# Variants of a minibinder against a bacterial sugar isomerase

The target is a bacterial sugar isomerase.

Target sequence: MRKMRLGMHSYTLHLWGFGQNWGIHDKPYAKTFDLFKLMDYAVEWGLDGLHITGTDLETKDDARLAEVAAAAKERGLYLEYNCSLNEEFDTRLNETFESAVTVASKLNAELVKFSLDIRRERPLYGSCFQPTVMRQLAGIYDQIKKAIPTIEKFGIPVALENHTETYADEILWLVDKVNHPLVQVCVDTVNSFGVLEGPQAAVEKLASRAICNHFCDHQLSRDQYGARFHGVAIGDGDIDVQKVLDLIRRVSPTDKITFEIEWDMENDTLEEAKAKQMDACIRSIRYLRDVLKVGREDELVDLYCNK

Starting binder: MRYKPIRIPPNPDGSDDGGGTYYIRFVPVTDDDDEDDDVLEADVRTFKDFVLSLPTSVLRNILTDEQIEAIRNS

Folding the sequences together gives this model.
Amino acid sequence: MRKMRLGMHSYTLHLWGFGQNWGIHDKPYAKTFDLFKLMDYAVEWGLDGLHITGTDLETKDDARLAEVAAAAKERGLYLEYNCSLNEEFDTRLNETFESAVTVASKLNAELVKFSLDIRRERPLYGSCFQPTVMRQLAGIYDQIKKAIPTIEKFGIPVALENHTETYADEILWLVDKVNHPLVQVCVDTVNSFGVLEGPQAAVEKLASRAICNHFCDHQLSRDQYGARFHGVAIGDGDIDVQKVLDLIRRVSPTDKITFEIEWDMENDTLEEAKAKQMDACIRSIRYLRDVLKVGREDELVDLYCNK
Amino acid sequence: MRYKPIRIPPNPDGSDDGGGTYYIRFVPVTDDDDEDDDVLEADVRTFKDFVLSLPTSVLRNILTDEQIEAIRNS
């Protein structure tokens, strides 16, 4: 069984101010501890790395990037850099393909990940490759081709993610059309719900091309508004996370698992939601390390971050 | 009976943090549907394929037994 390194997507703690701010709030959630303290927690939690964003960086000047790179190196943590092409709600995630690999180089990050931010003017299920989406995919193809010399200069892989608004086949079309070893896939294990594509089927299509993953669990439920799809701690949901992991271990070109919990505040107060999110984070790390056997095998101790 | 999905966009779904939560309603197809036939057929096919891709135990979280049976037999 191939050993996998374990990383955390900073969005796992988004109510604590990390990862990304959604447009439901005019202001990002306040950080009560900074990125360097998060790195200390990552070491304490036995993680091998972090998957970080422009929101975590706060600024992208050379001095800041060097400081972040040095802090991660000192702690023995790898970094991955998470980007968007046209995020509307948190523009600090936005990069071009060229600027992303430049920032990643200064961070000493192992790869960049892109959300493509495809817009479907009328989300029609079963409408893979609809004309407005094809126009956008063609434009993104042109942007990637223009960026290839810069990507090659830095030698940093670019992983294109299946996001909640894209089909697996659309991502594969783009990666196959570009046809470059440094431009590959990030498979998110639950985003396919957004287009009613079965999550196991989407992972089966994408995993062999995935140099990066967002390893998630989701629960499906029903209420007065309909079928609800929401993130939960790894192991608590309806995704067969062992089956997904086994596939990634067998066929993916990466030796990393990047877990992510898309915690919903629901009807909780912010303080209640933050506490539940942190608990879900800790329980997920325990599940990943002890049950799924991802990451470090040494004994887990008190992981709660109340220090 | 055939069903089609209707996605409720994340921002109007009533969630304060939005992010990873969204809603999809599954409604029966009626004679009153004025959608393009190609669009309607694509929606119905996508929903049936989605239902067929999941275990019954998971489907029961979002559908009634009557709906599951109807969709599988359509």
């Amino acid at each position: 069984m191939r050993k996998m390194r374990l990383g955390m997507h900073s969005y796992t703690l988004h109510l604590w101010g990390f990862g990304q701010n959604w447009g439901i709030h005019d202001k990002p959630y306040a950080k009560t501890f900074d990125l360097f303290k998060l790195m200390d927690y990552a070491v304490e939690w036995g993680l091998d790395g972090l998957h970080i964003t422009g929101t975590d960086l706060e600024t992208k000047d050379d001095a800041r990037l060097a400081e972040v790179a040095a802090a991660a190196k000192e702690r023995g943590l790898y970094l991955e850099y998470n980007c968007s092409l046209n995020e509307e709600f948190d523009t600090r995630l936005n990069e071009t393909f060229e600027s992303a690999v430049t920032v990643a180089s200064k961070l000493n990050a192992e790869l960049v990940k892109f959300s493509l931010d495809i817009r479907r003017e009328r989300p029609l299920y079963g409408s893979c490759f609809q004309p407005t989406v094809m126009r956008q995919l063609a434009g993104i193809y042109d942007q990637i081709k223009k960026a290839i010399p810069t990507i090659e200069k830095f030698g940093i892989p670019v992983a294109l993610e299946n996001h909640t608004e894209t089909y697996a086949d659309e991502i594969l079309w783009l990666v196959d059309k570009v046809n470059h070893p440094l431009v590959q896939v990030c498979v998110d294990t639950v985003n396919s719900f957004g287009v009613l594509e079965g999550p196991q089927a989407a992972v089966e299509k994408l995993a062999s091309r995935a140099i990066c993953n967002h390893f998630c669990d989701h629960q499906l439920s029903r209420d007065q508004y309909g079928a609800r799809f929401h993130g939960v701690a790894i192991g608590d949901g309806d995704i067969d996370v062992q089956k997904v992991l086994d596939l990634i271990r067998r066929v993916s070109p990466t030796d990393k698992i990047t877990f992510e919990i898309e915690w919903d505040m629901e009807n909780d107060t912010l303080e209640e939601a933050k506490a539940k999110q942190m608990d879900a984070c800790i329980r997920s790390i325990r599940y990943l390390r002890d049950v799924l056997k991802v990451g470090r095998e040494d004994e887990l101790v008190d992981l709660y971050c109340n220090k | 009976m055939r069903y089609k999905p209707i996605r409720i966009p994340p921002n109007p779904d009533g969630s304060d943090d939005g992010g990873g939560t969204y809603y999809i309603r599954f409604v029966p197809v009626t004679d009153d549907d004025d959608e393009d036939d190609d669009v309607l057929e694509a929606d119905v096919r996508t929903f049936k394929d989605f239902v067929l891709s999941l275990p019954t135990s998971v489907l029961r979280n979002i559908l009634t037994d009557e709906q599951i049976e109807a969709i599988r037999n359509s």

All structures and changes in binding described here are predicted, not measured.

## 1. P5->W and T21->L

Would you expect P5->W with T21->L to loosen this binder's hold on the target?

No, the predicted hold is about the same. In the binder's first strand, W5 keeps proline's contacts with target Y125 and L196 and adds G126 and V195. In a loop, L21 gives up threonine's hydrogen bond to target D264 and its packing against R228 and H230. Gains and losses may cancel, but neither mutation is tested alone. The starting design remains the current lead.

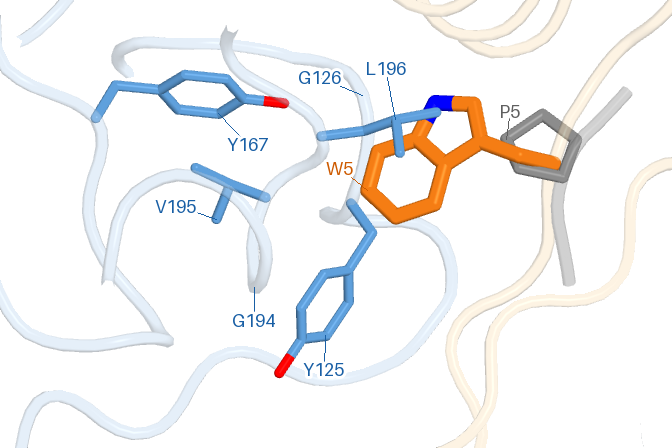
P5->W, with the old side chain in gray, the new one in orange, and target residues including Y125, G126, V195 and L196 in blue. The close-ups each come from a single predicted structure, whose polar contacts are dashed; the text follows the consensus of the predictions, so the two can differ.

## 2. F50->M

Does the F50->M variant enhance binding to the target?

No, it reduces predicted binding and is set aside. F50, in the binder's first helix, rests against a hydrophobic patch formed by target F193, L196 and F229. The methionine variant cannot be placed reliably, but a flexible chain plausibly fills this patch less well than a broad aromatic ring.

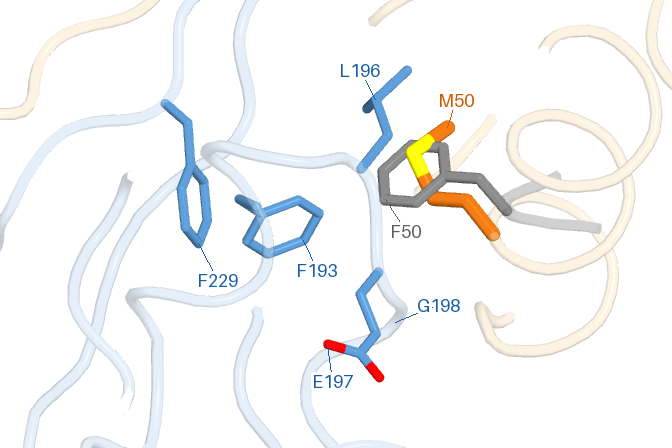
F50->M beside target F193, L196 and F229.

## 3. D17->S

Is D17->S harmful or helpful?

Neither, apparently: computed binding hardly moves, and the current lead stays. Binder loop residue D17 touches target H14 and hydrogen-bonds to the backbone of M265, but lies near the negative charge of D264. Serine only grazes target I24 and D264, so relief from repulsion may be offset by lost contacts.

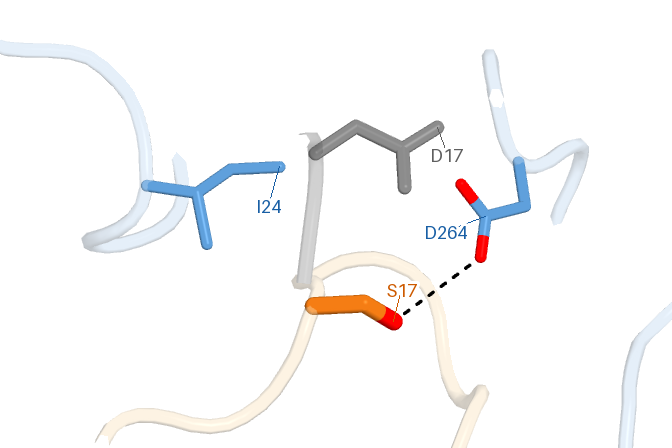
D17->S near target I24 and D264, with the old binder superimposed on the new pose.

## 4. F50->S

Should I prioritize F50->S when choosing which binders to make?

No, deprioritize it; predicted binding falls sharply. No dependable bound arrangement emerges, and a small, polar serine probably cannot cover target F193, L196 and F229 as phenylalanine does. The loss is greater than with methionine, which suggests that this helix position needs hydrophobic bulk.

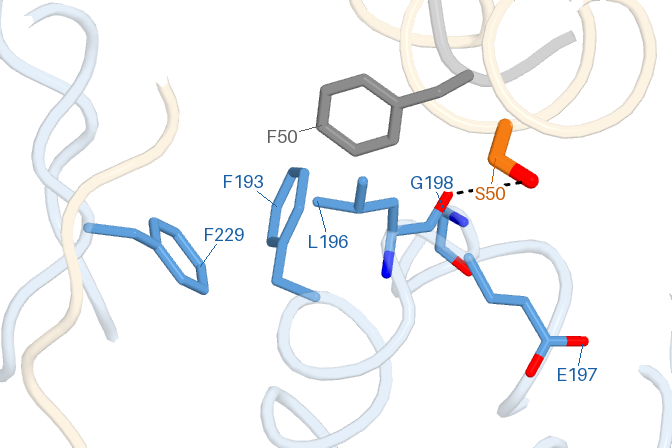
F50->S with target F193, L196, E197, G198 and F229.

## 5. F26->N

Would you expect F26->N to weaken the binder's grip?

Yes, the modelled grip is far weaker, so F26 stays. This residue in the binder's second strand lies against target A227, and the variant's placement is uncertain. The old contact looks modest for so large an effect; the ring may also support the binder's own fold in a way polar asparagine cannot.

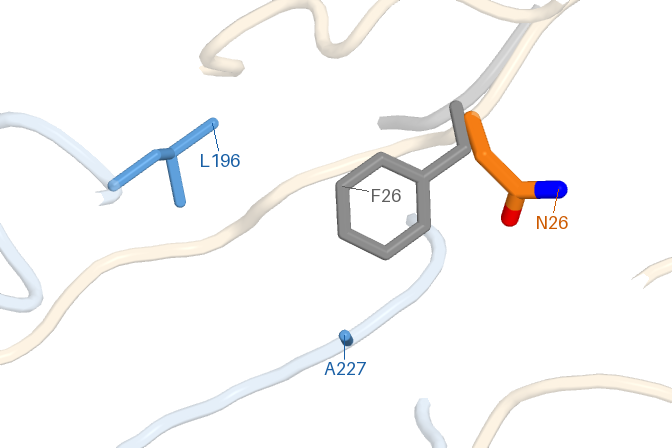
F26->N beside target L196 and A227.

## 6. G19->Y

Does the G19->Y variant enhance binding?

No, predicted binding is essentially unaltered. Binder loop residue G19 only brushes target Y11 and W22. Tyrosine settles against that tryptophan, while binder Y23 loses its hydrogen bond to target R228. There seems to be room for a ring but no net benefit, and the current lead keeps glycine.

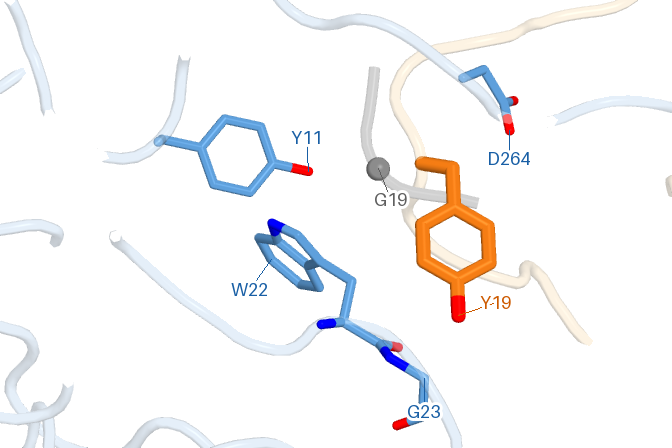
G19->Y near target Y11, W22, G23 and D264.

## 7. I24->L

Is I24->L harmful or helpful?

Neither, according to the prediction, and it is not carried forward. In the binder's second strand, I24 contacts target Y125, L196 and F229 and forms a backbone hydrogen bond with A227. Leucine retains all but the Y125 contact, while binder Y22 loses touch with target F193. A similarly sized hydrophobic side chain seems to do much the same job.

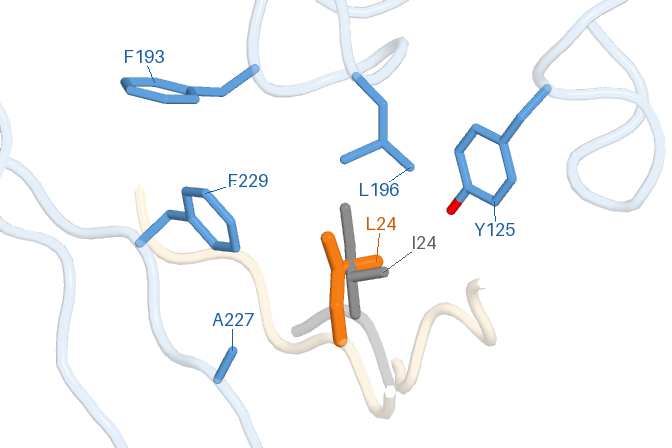
I24->L among target Y125, F193, L196, A227 and F229.

## 8. A42->L

Should I prioritize A42->L when choosing which binders to make?

No, leave it out; binding is expected to fall. A42, in the binder's first helix, sits against target G126. A methyl group can approach a glycine backbone closely, and leucine may be too bulky for that gap, although the variant yields no trustworthy structure to confirm this.

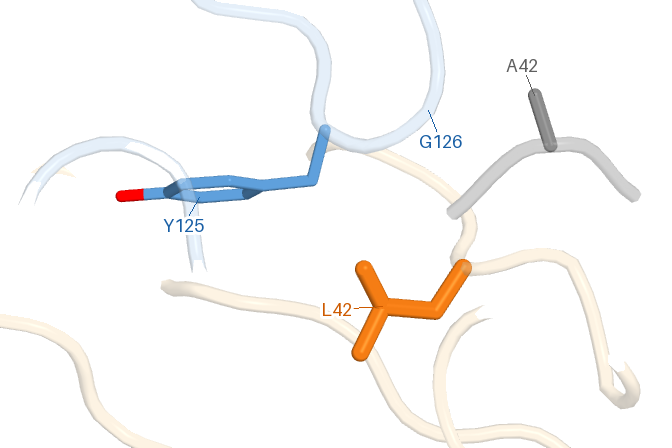
A42->L near target Y125 and G126, with the variant superimposed on the earlier design's pose.

## 9. Y22->F and D43->K

Would you expect Y22->F with D43->K to loosen the binder's hold?

No, the predicted hold tightens, and this variant becomes the current lead. In the binder's second strand, F22 loses tyrosine's hydrogen bond to the target G194 backbone but still lies against F193, G194 and F229 and pairs with the F229 backbone. In the first helix, where D43 scarcely reaches target Y125, K43 rests against both P123 and Y125. The hydroxyl appears dispensable, and lysine's longer chain may add useful packing, but neither mutation can be credited separately.

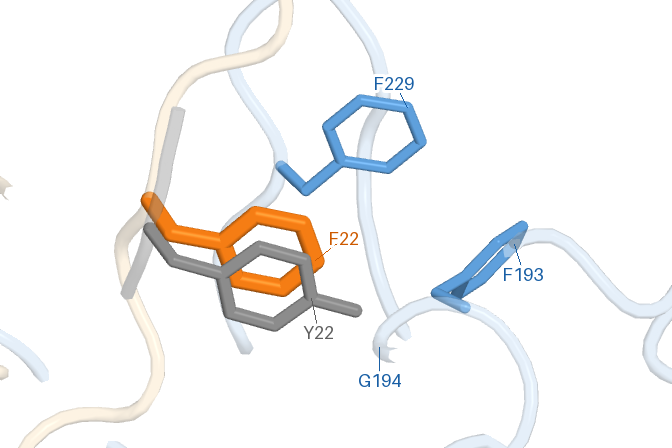
Y22->F beside target F193, G194 and F229.

## 10. G19->S and L54->S

Does the variant with G19->S and L54->S enhance binding?

No, it greatly reduces predicted binding, and both mutations are dropped. Both sit in binder loops: G19 skims target residues including Y11, W22 and D264, while L54 leans on target P199. The new contacts cannot be assigned with confidence. Since position 19 tolerates tyrosine in variant 6, losing the hydrophobic leucine is the likelier cause, though the pair does not isolate it.

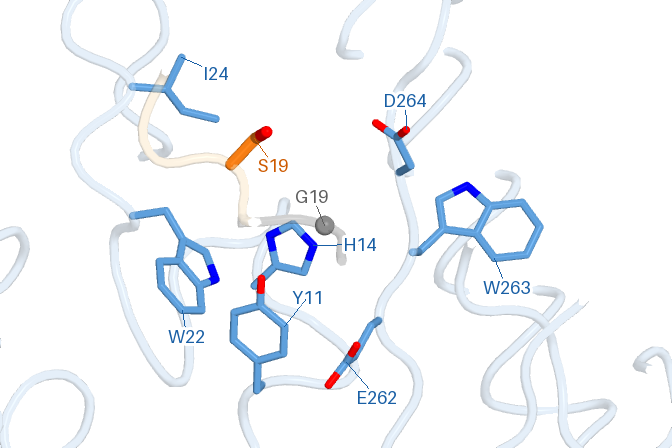
G19->S near target Y11, H14, W22 and D264, with the variant superimposed on the earlier design's pose.

## 11. L54->M

Is L54->M harmful or helpful?

Helpful, apparently: computed binding improves, and M54 joins the current lead. Methionine keeps this loop position's contact with target P199 and also reaches F193. Its longer, unbranched chain probably extends the hydrophobic cluster around binder F22 and F50. Binder D17 also no longer sits close to the like charge of target D264, which may contribute.

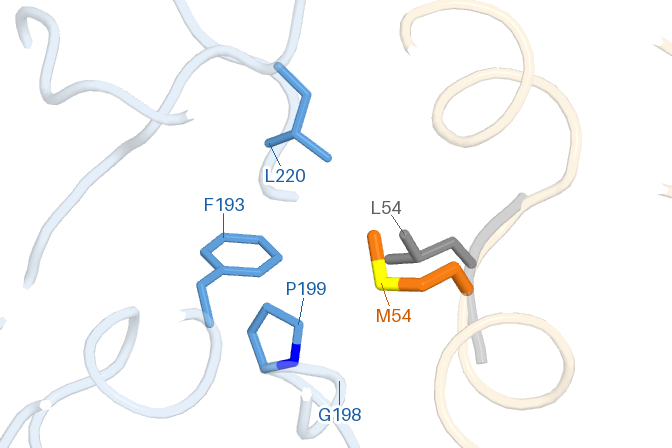
L54->M with target F193, G198, P199 and L220.

## 12. F22->W

Should I put F22->W high on the list of binders to make?

No, deprioritize it; predicted binding falls, so F22 stays. Tryptophan preserves the strand's contacts with target F193, G194 and F229 and adds T164, while binder R25 gains contact with target Y225. These contacts do not explain the decline. Perhaps the larger ring is strained in a site that accepts phenylalanine or tyrosine.

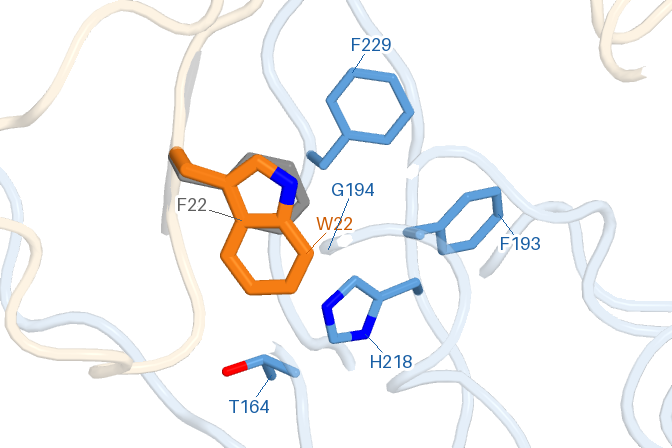
F22->W among target T164, F193, G194, H218 and F229.

## 13. I24->W

Would you expect I24->W to loosen this binder's hold on the target?

No, the modelled hold becomes far tighter, making this variant the current lead. Binder W24 keeps isoleucine's contacts with target Y125, L196 and F229 and the backbone pairing with A227. It adds packing against target V195 and a hydrogen bond to the F193 backbone. The indole offers a broad surface and an NH donor that both isoleucine and leucine lack, which likely explains the gain.

Other contacts shift too. Binder R7 now hydrogen-bonds to the target G194 backbone and binder P9 meets target R122, while binder P5, T21 and A42 lose some packing.

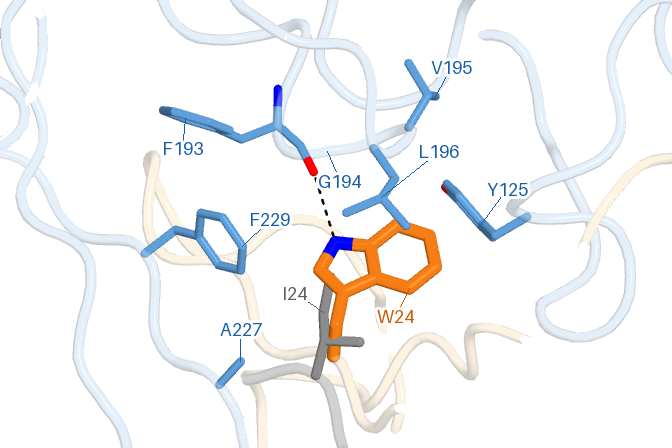
I24->W among target Y125, F193, V195, L196 and F229.

## 14. W24->M and V39->Q

Does the variant with W24->M and V39->Q enhance binding?

No, predicted binding drops steeply, and the current lead stands. Binder M24 keeps isoleucine-like contacts but loses target V195 and the hydrogen bond to F193, and the contacts just gained by binder R7 and P9 disappear. In the first helix, polar Q39 fails to maintain valine's contact with target L124. Variant 13 suggests that removing tryptophan is costly, but the share due to V39->Q is unknown.

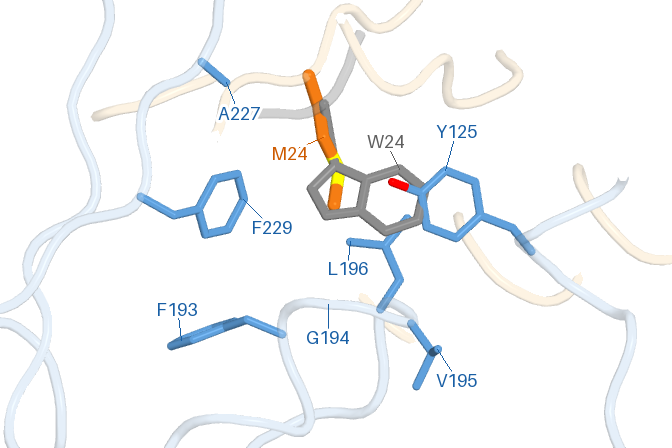
W24->M among target Y125, F193, V195, L196 and F229.

## What the predictions favor

The best design overall is variant 13, which carries Y22->F, I24->W, D43->K and L54->M. It is predicted to bind far better than the start, with a confidently modelled interface.

Final binder: MRYKPIRIPPNPDGSDDGGGTFYWRFVPVTDDDDEDDDVLEAKVRTFKDFVLSMPTSVLRNILTDEQIEAIRNS

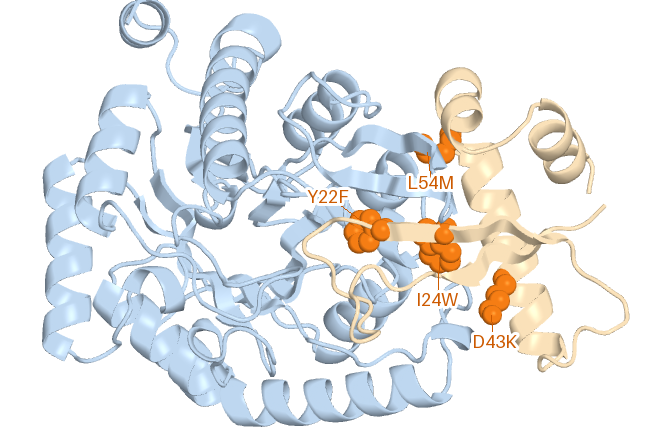
The whole final complex, with the target in pale blue, the binder in pale orange, and side chains that differ from the start as orange spheres.

The predictions favor a binder that pairs a strand with the target backbone at A227 and F229 and covers the hydrophobic surface around target F193, V195, L196 and F229. On the binder, that means tryptophan at 24 for both packing and a hydrogen bond, a single aromatic ring at 22, phenylalanine at 26 and 50, and methionine at 54. Lysine at 43 is favored as tested, together with F22.

They argue against polar replacements at binder positions 26 and 50, and probably 54, against methionine at 50, and against extra bulk at 22 or 42. The mutations tried at 5, 17, 19 and 21 bring no predicted gain, so the aromatic and hydrophobic center of the interface deserves attention first.